# Editing a nanobody against a Bacteroidota HMA domain protein

The surface that the binder covers is a patch of beta strands and neighbouring loops on an HMA domain-containing protein from Bacteroidota. It mixes charged and polar side chains with small hydrophobic ones. The binder is a nanobody of 113 residues, with three variable loops, CDR1 to CDR3, on a supporting framework.

The target sequence: MSHHVYKEEYVLVFRTNVKNKRHVKSISPLLDGHTSIIKWNIDLGDIDNVLRIEATQPECAPVIALLQQAGYACEELTD

The starting nanobody: QVQLQESGGGLVQAGGSLRLSCAASGNIKLLYRIGWYRQAPGKEREFVAAIRWAGRTQYADSVKGRFTISRDNAKNTVYLQMNSLKPEDTAVYYCASGGSEYWGQGTQVTVSS

Predicted starting complex, target first:
Amino acid sequence: MSHHVYKEEYVLVFRTNVKNKRHVKSISPLLDGHTSIIKWNIDLGDIDNVLRIEATQPECAPVIALLQQAGYACEELTD
Amino acid sequence: QVQLQESGGGLVQAGGSLRLSCAASGNIKLLYRIGWYRQAPGKEREFVAAIRWAGRTQYADSVKGRFTISRDNAKNTVYLQMNSLKPEDTAVYYCASGGSEYWGQGTQVTVSS
Repeated sequence: MSHHVYKEEYVLVFRTNVKNKRHVKSISPLLDGHTSIIKWNIDLGDIDNVLRIEATQPECAPVIALLQQAGYACEELTD
Repeated sequence: QVQLQESGGGLVQAGGSLRLSCAASGNIKLLYRIGWYRQAPGKEREFVAAIRWAGRTQYADSVKGRFTISRDNAKNTVYLQMNSLKPEDTAVYYCASGGSEYWGQGTQVTVSS
């Protein structure tokens, strides 16, 4: 039986205080270097500066820790 | 993935009204925010209005008081009510997910004077 196993892609969304392109540039190496992150984006037009991540793992805590270590607020978006 | 489909565009006289619809499907977390953008010929695409899943709204200054964005979460559809239309509102209107990563194909709005 030829099953190819696709790992589920997980979508994680966070409110942050990453407010401009300079801030995005500062966090880019951290997010680009993370092996579980497939794709990410900061919605600078949103009042909560939403970070959206498409990832291979469902846990939010590692992403929160990465941003906090870089000096930014980050929490899971629930609203 | 996310699919977005606009409808409701057309030709209208200045001072008139149109309601645009954006039907959305896909991963709900990608749909945390739906926005409307517009692009007139020869101009850059510009933000018009957006709505959060929970209903918080945001408007460009040029449309405040004339346009109203709303959401029917049961139908997964976002509406843009456009009143007091001006020729300057003529554009292709697009809906897009938060972060501007998924876009519909656009619907033409033409306002004649």

Every structure and binding outcome here comes from computation, and none from measurement. Residues are numbered sequentially along each chain, without an antibody numbering scheme. All edits are to the binder. Each mutant is made from the best design so far, called the incumbent, and is compared with it.

## Y32F and R33H

What is the predicted verdict on Y32F with R33H? Detrimental.

In CDR1, the binder loses a tyrosine hydroxyl and trades a long, positive arginine for a shorter, mostly neutral histidine. Neither the starting design nor the mutant can be placed reliably on the target, so contacts cannot explain the decline. The starting design remains the incumbent.

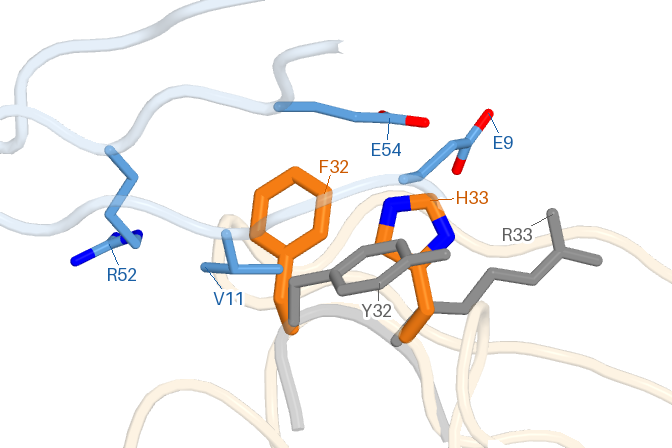
Y32F and R33H near target E9, V11, R52 and E54, with the old binder laid onto the new pose, old side chains in gray, new ones in orange and target residues in blue. Throughout, dashed lines are the polar contacts of just the one model drawn; a bond that most other predictions lack is treated as absent in the text.

## A54S and S100F

Is the mutant with A54S and S100F a predicted improvement over the incumbent? No, it is about on par.

The first edit adds a hydroxyl in CDR2, and the second puts an aromatic ring in CDR3. The binder's placement stays uncertain. Both edits may be harmless, or they may offset each other, and neither is kept.

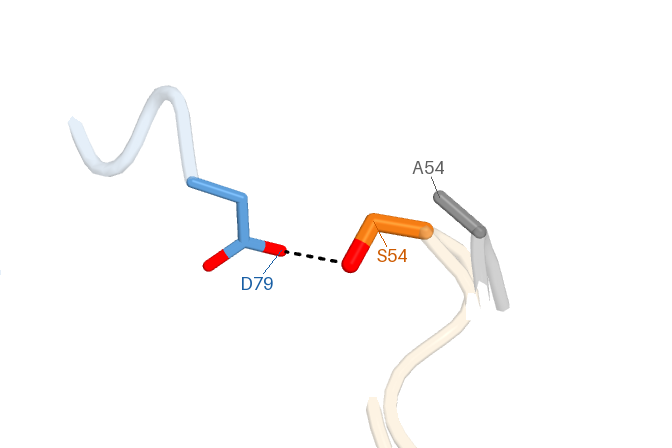
A54S near target D79, with the old binder laid onto the new pose.

## Y32R and A54L

What consequence do Y32R and A54L have for binding? It is predicted to become weaker.

A flexible, charged chain replaces the aromatic ring in CDR1, while CDR2 gains hydrophobic bulk. With no dependable pose before or after, the loss cannot be traced to a contact or to one edit. Both are dropped.

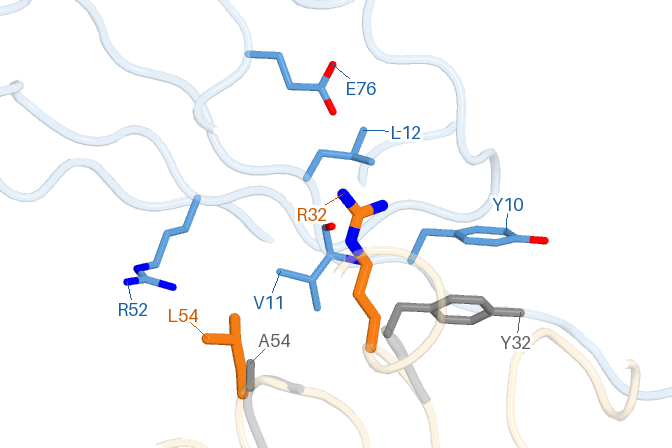
Y32R and A54L near target Y10, V11, L12, R52 and E76, with the old binder laid onto the new pose.

## N27K and R52Y

Is the mutant with N27K and R52Y expected to be a stronger binder than the incumbent? No, weaker.

The binder gains a positive charge in CDR1 and loses one in CDR2. Net charge is unchanged, so the position or shape of these side chains presumably matters, but the pose is too uncertain to show how. The incumbent stays.

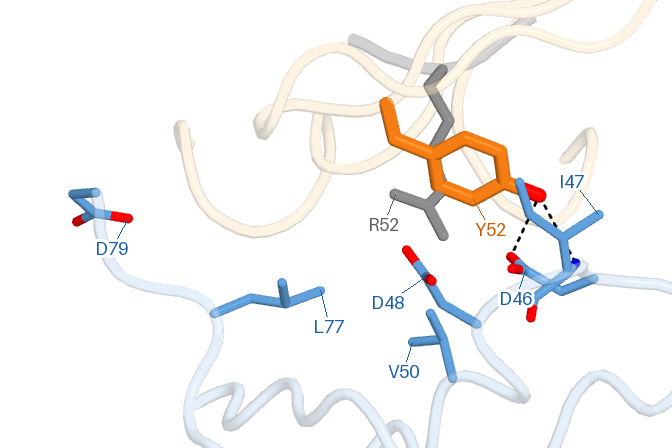
R52Y near target D46, I47, D48, V50, L77 and D79.

## R33Y and G98L

Are R33Y and G98L bad news for binding? Yes, the prediction says they are.

CDR1 gives up a positive charge, and CDR3 exchanges a glycine for a bulky residue that restricts the backbone. Either could be costly, and there are no trustworthy contacts to decide between them. The pair is discarded.

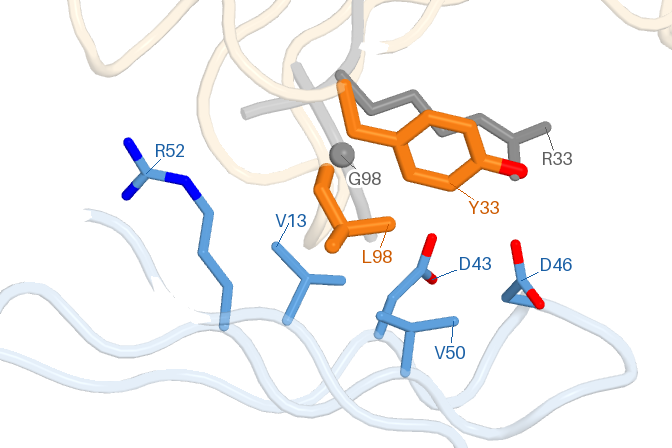
R33Y and G98L near target V13, D43, D46, V50 and R52, with the old binder laid onto the new pose.

## R52L

What is the computed verdict on R52L? Detrimental.

Leucine removes the charge and side-chain hydrogen bonding of this CDR2 arginine. The pose is still unresolved, but because the edit comes alone, it suggests that binder R52 supplies something a hydrophobic side chain cannot. The arginine stays.

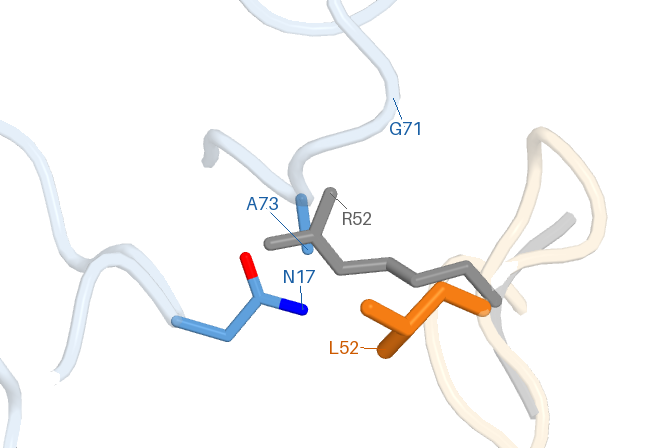
R52L near target N17, G71 and A73, with the old binder laid onto the new pose.

## R52T and Y102L

Does the mutant with R52T and Y102L improve on the incumbent? No, it is a predicted step backward.

A short, neutral threonine replaces the CDR2 arginine, and CDR3 loses a ring and its hydroxyl. The result agrees with the earlier edits to binder R52, though Y102L may contribute and no credible pose is available to check. Neither edit is kept.

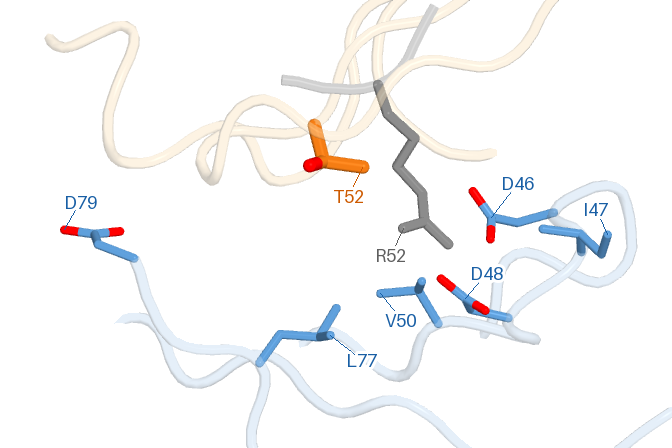
R52T near target D46, I47, D48, V50, L77 and D79.

## E101D

What does E101D do to binding? It is predicted to become stronger.

This CDR3 edit keeps the negative charge and shortens the side chain by one methylene group. The complex now takes on a well-defined pose, in which binder D101 forms a hydrogen bond to target N41 and a salt bridge with target R52. It also lies close to the like charge of target E54.

A plausible reading is that the shorter, less flexible aspartate holds its carboxylate at a better distance from these strand residues. This mutant becomes the incumbent.

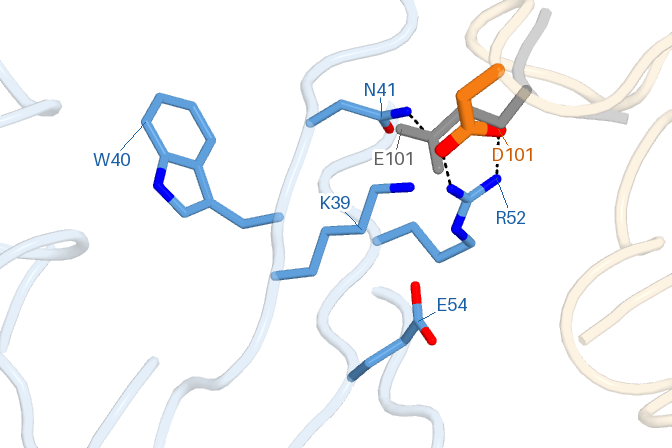
E101D near target K39, W40, N41, R52 and E54.

## W53R and A54S

Is the mutant with W53R and A54S a stronger binder than the incumbent? Yes, it is modelled as stronger.

In CDR2, binder W53 has no consistent partner on the target, whereas R53 forms a hydrogen bond to the backbone of target D79. A positive side chain probably suits this acidic loop. Next door, binder A54 rests against D79, while S54 only grazes it.

The rest of the interface shifts too. Binder N27 now meets target V11, binder R52 lies against target D46, and the backbone of binder G99 forms a hydrogen bond to target N41. Target R52 loses its packing with binder Y32 and its hydrogen bond to the backbone of binder G98. The gain cannot be assigned to either edit alone, and both carry forward.

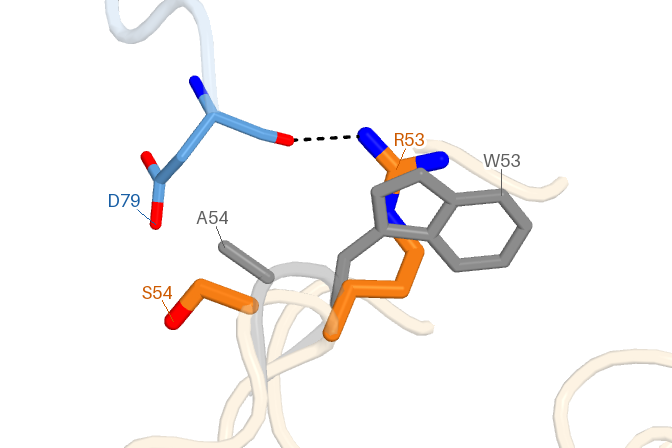
W53R and A54S near target D79.

## L30M and S54T

Are L30M and S54T bad news for binding? No, they are predicted to be good news.

In CDR1, binder M30 sits against target V11, R52 and E54, just as L30 does. The unbranched methionine may fit that surface more easily. In CDR2, T54 makes fuller contact with target D79 than serine does, plausibly through its extra methyl group.

The backbone of binder G98 regains its hydrogen bond to target R52, while binder R56 loses a salt bridge with target D48. The effects of the two edits cannot be separated, and both join the incumbent.

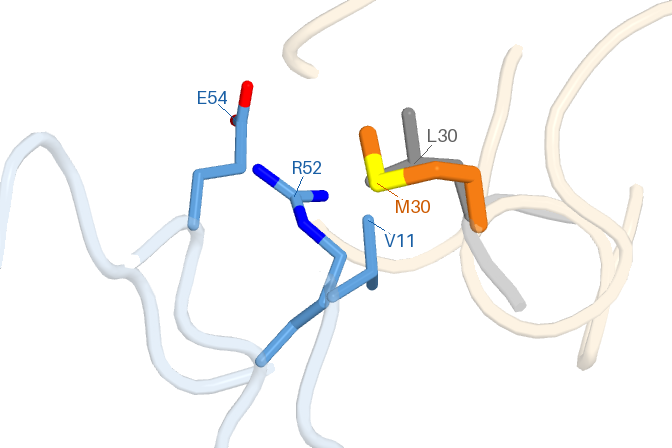
L30M near target V11, R52 and E54.

## M30S and D101E

What is the predicted verdict on M30S with D101E? Strongly detrimental.

The mutant no longer has a reliable pose. Serine is probably too small to cover target V11, R52 and E54 as binder M30 does. Glutamate lengthens the side chain that engages target N41 and R52, undoing an edit that helps on its own in the starting design. That makes D101E a likely contributor, though M30S may share the blame. The incumbent stays.

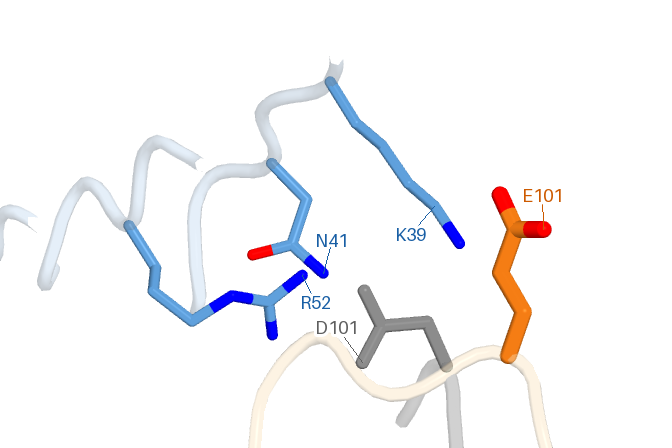
D101E near target K39, N41 and R52, with the mutant laid onto the earlier design's pose.

## Y32M

Is the Y32M mutant an improvement over the incumbent? No, it is computed to be a large step backward.

Binder Y32 forms a hydrogen bond to target D43 and nestles against D43, V50 and L77. With methionine, the binder's placement becomes uncertain. Methionine is hydrophobic but has neither a flat ring nor a hydroxyl, so the site appears to need more than a greasy side chain. The tyrosine is retained.

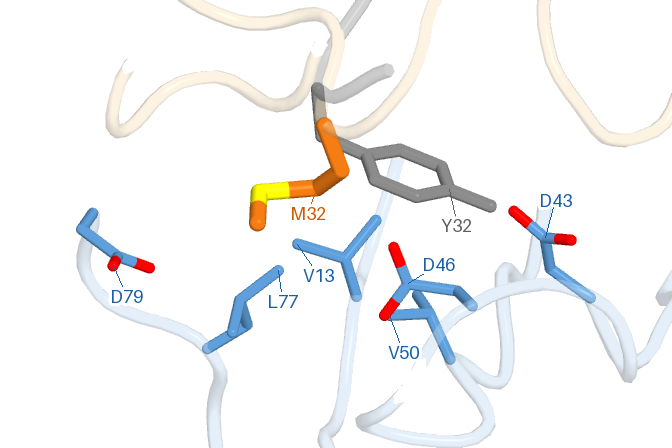
Y32M near target V13, D43, D46, V50, L77 and D79, with the mutant laid onto the earlier design's pose.

## Q58R

What consequence does Q58R have for binding? It is expected to become much weaker.

In CDR2, binder Q58 forms a hydrogen bond to the backbone of target G45, whereas R58 only brushes that residue. Elsewhere, binder D101 comes to rest against target N41 and is no longer close to target E54, but the apparent relief does not rescue the mutant.

Arginine may be too long to reproduce the glutamine's bond, although these contact changes hardly account for so large a drop. Adding positive charge near an acidic loop does not guarantee a gain. The edit is dropped.

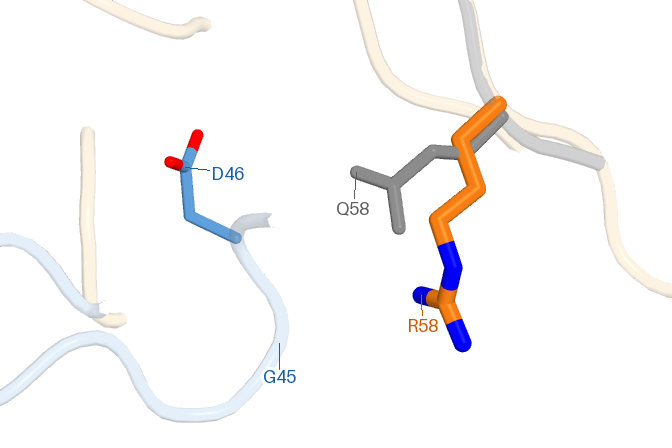
Q58R near target G45 and D46.

## R52K and G98L

Is the mutant with R52K and G98L a stronger binder than the incumbent? No, it is predicted to be far weaker.

In the incumbent, binder R52 lies against target D46 and forms salt bridges with D46, D48 and D79. The backbone of binder G98 forms a hydrogen bond to the target's own R52. The mutant has no settled pose.

Lysine keeps the charge but lacks the broad guanidinium group that can span several carboxylates. Leucine may crowd or reshape CDR3, and it appears in an earlier losing pair too. Neither edit is isolated, and neither is kept.

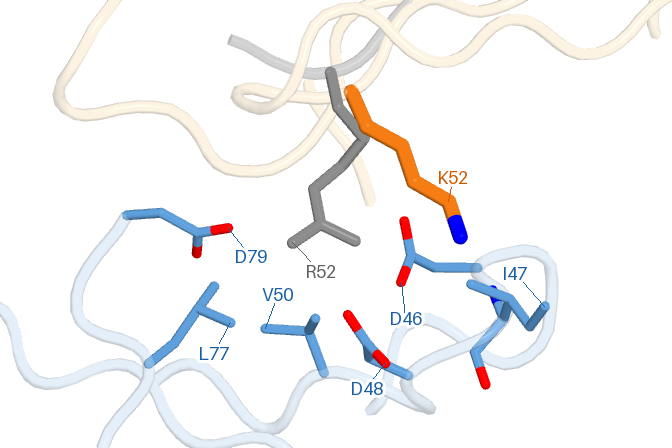
R52K near target D46, I47, D48, V50, L77 and D79, with the mutant laid onto the earlier design's pose.

## Y32W and D101T

Are Y32W and D101T bad news for binding? Yes, very bad news according to the prediction.

The binder can no longer be placed with confidence. Tryptophan is larger than tyrosine and lacks the hydroxyl suited to bonding with target D43. Threonine can form hydrogen bonds, but it cannot replace the salt bridge between binder D101 and target R52. Either change could explain the loss, and the incumbent stays.

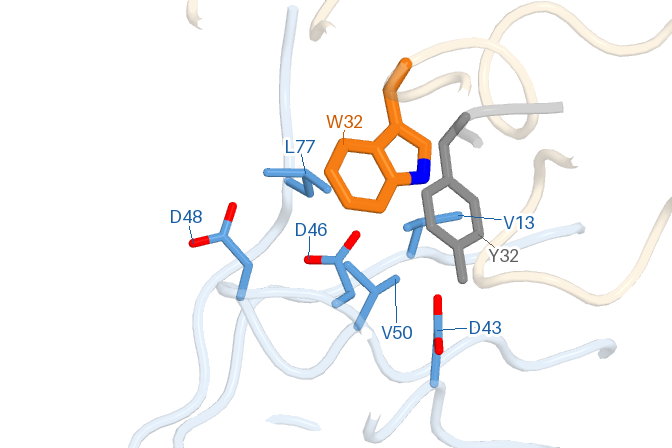
Y32W near target V13, D43, D46, D48, V50 and L77.

## R52N and D101Q

What is the computed verdict on R52N with D101Q? Strongly detrimental.

Both edits replace a charged group with a neutral amide, and the pose becomes unreliable. Binder N52 cannot form salt bridges with target D46, D48 and D79, nor can binder Q101 with target R52. Polarity alone seems a poor substitute for paired charges, though each edit's share is unknown. Both are discarded.

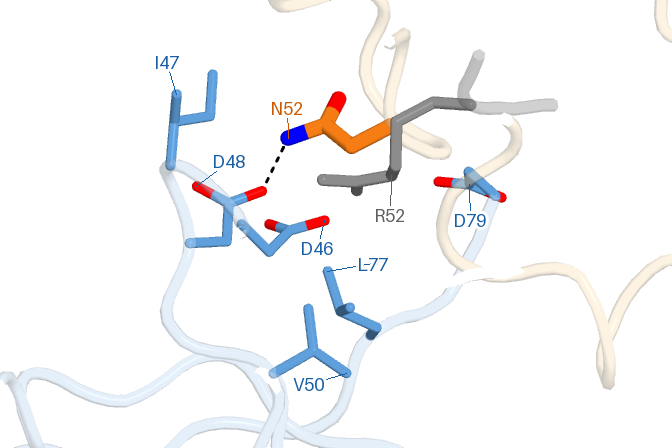
R52N near target D46, I47, D48, V50, L77 and D79.

## The best design

The best design carries L30M, W53R, A54T (reached through serine) and E101D. It is predicted to bind far better than the starting nanobody, and its modelled interface is well defined.

Its sequence: QVQLQESGGGLVQAGGSLRLSCAASGNIKMLYRIGWYRQAPGKEREFVAAIRRTGRTQYADSVKGRFTISRDNAKNTVYLQMNSLKPEDTAVYYCASGGSDYWGQGTQVTVSS

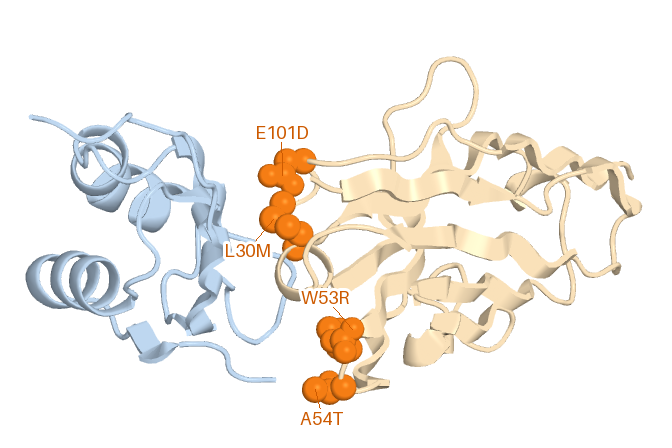
The whole final complex, with the target in pale blue, the binder in pale orange and the side chains that differ from the start as orange spheres.

## What this target wants from a binder

The predictions favor well-placed arginines against the target's acidic loops. Binder R52 pairs with target D46, D48 and D79, while binder R33 pairs with target D43 and D46 and bonds to the backbone of G45. Arginine at binder position 53 arrives in a winning pair, but it has no steady contact in the final model, so its role is less certain.

Around these charges, the predictions favor tyrosine at binder position 32, for target D43, V50 and L77, and glutamine at 58, for the backbone of target G45. Threonine at binder 54 sits against target D79, and binder R56 against target I47.

On the strands, the favored residue at binder 101 is a short, acidic aspartate, facing target N41 and R52. Binder M30 covers target V11, R52 and E54, with binder N27 and K29 adding packing around target V11. The backbones of binder G98 and G99 supply hydrogen bonds, as do binder Y102 to target E54 and framework Q1 to target E9.

The predictions most clearly discourage Y32M, Q58R and R52L, each of which loses on its own. Every other mutant that alters binder Y32, R33, R52, G98 or D101 also loses, as does the one carrying M30S, although those edits come in pairs. Overall, the models favor side chains with the right reach and shape, and matching the charge alone is not enough.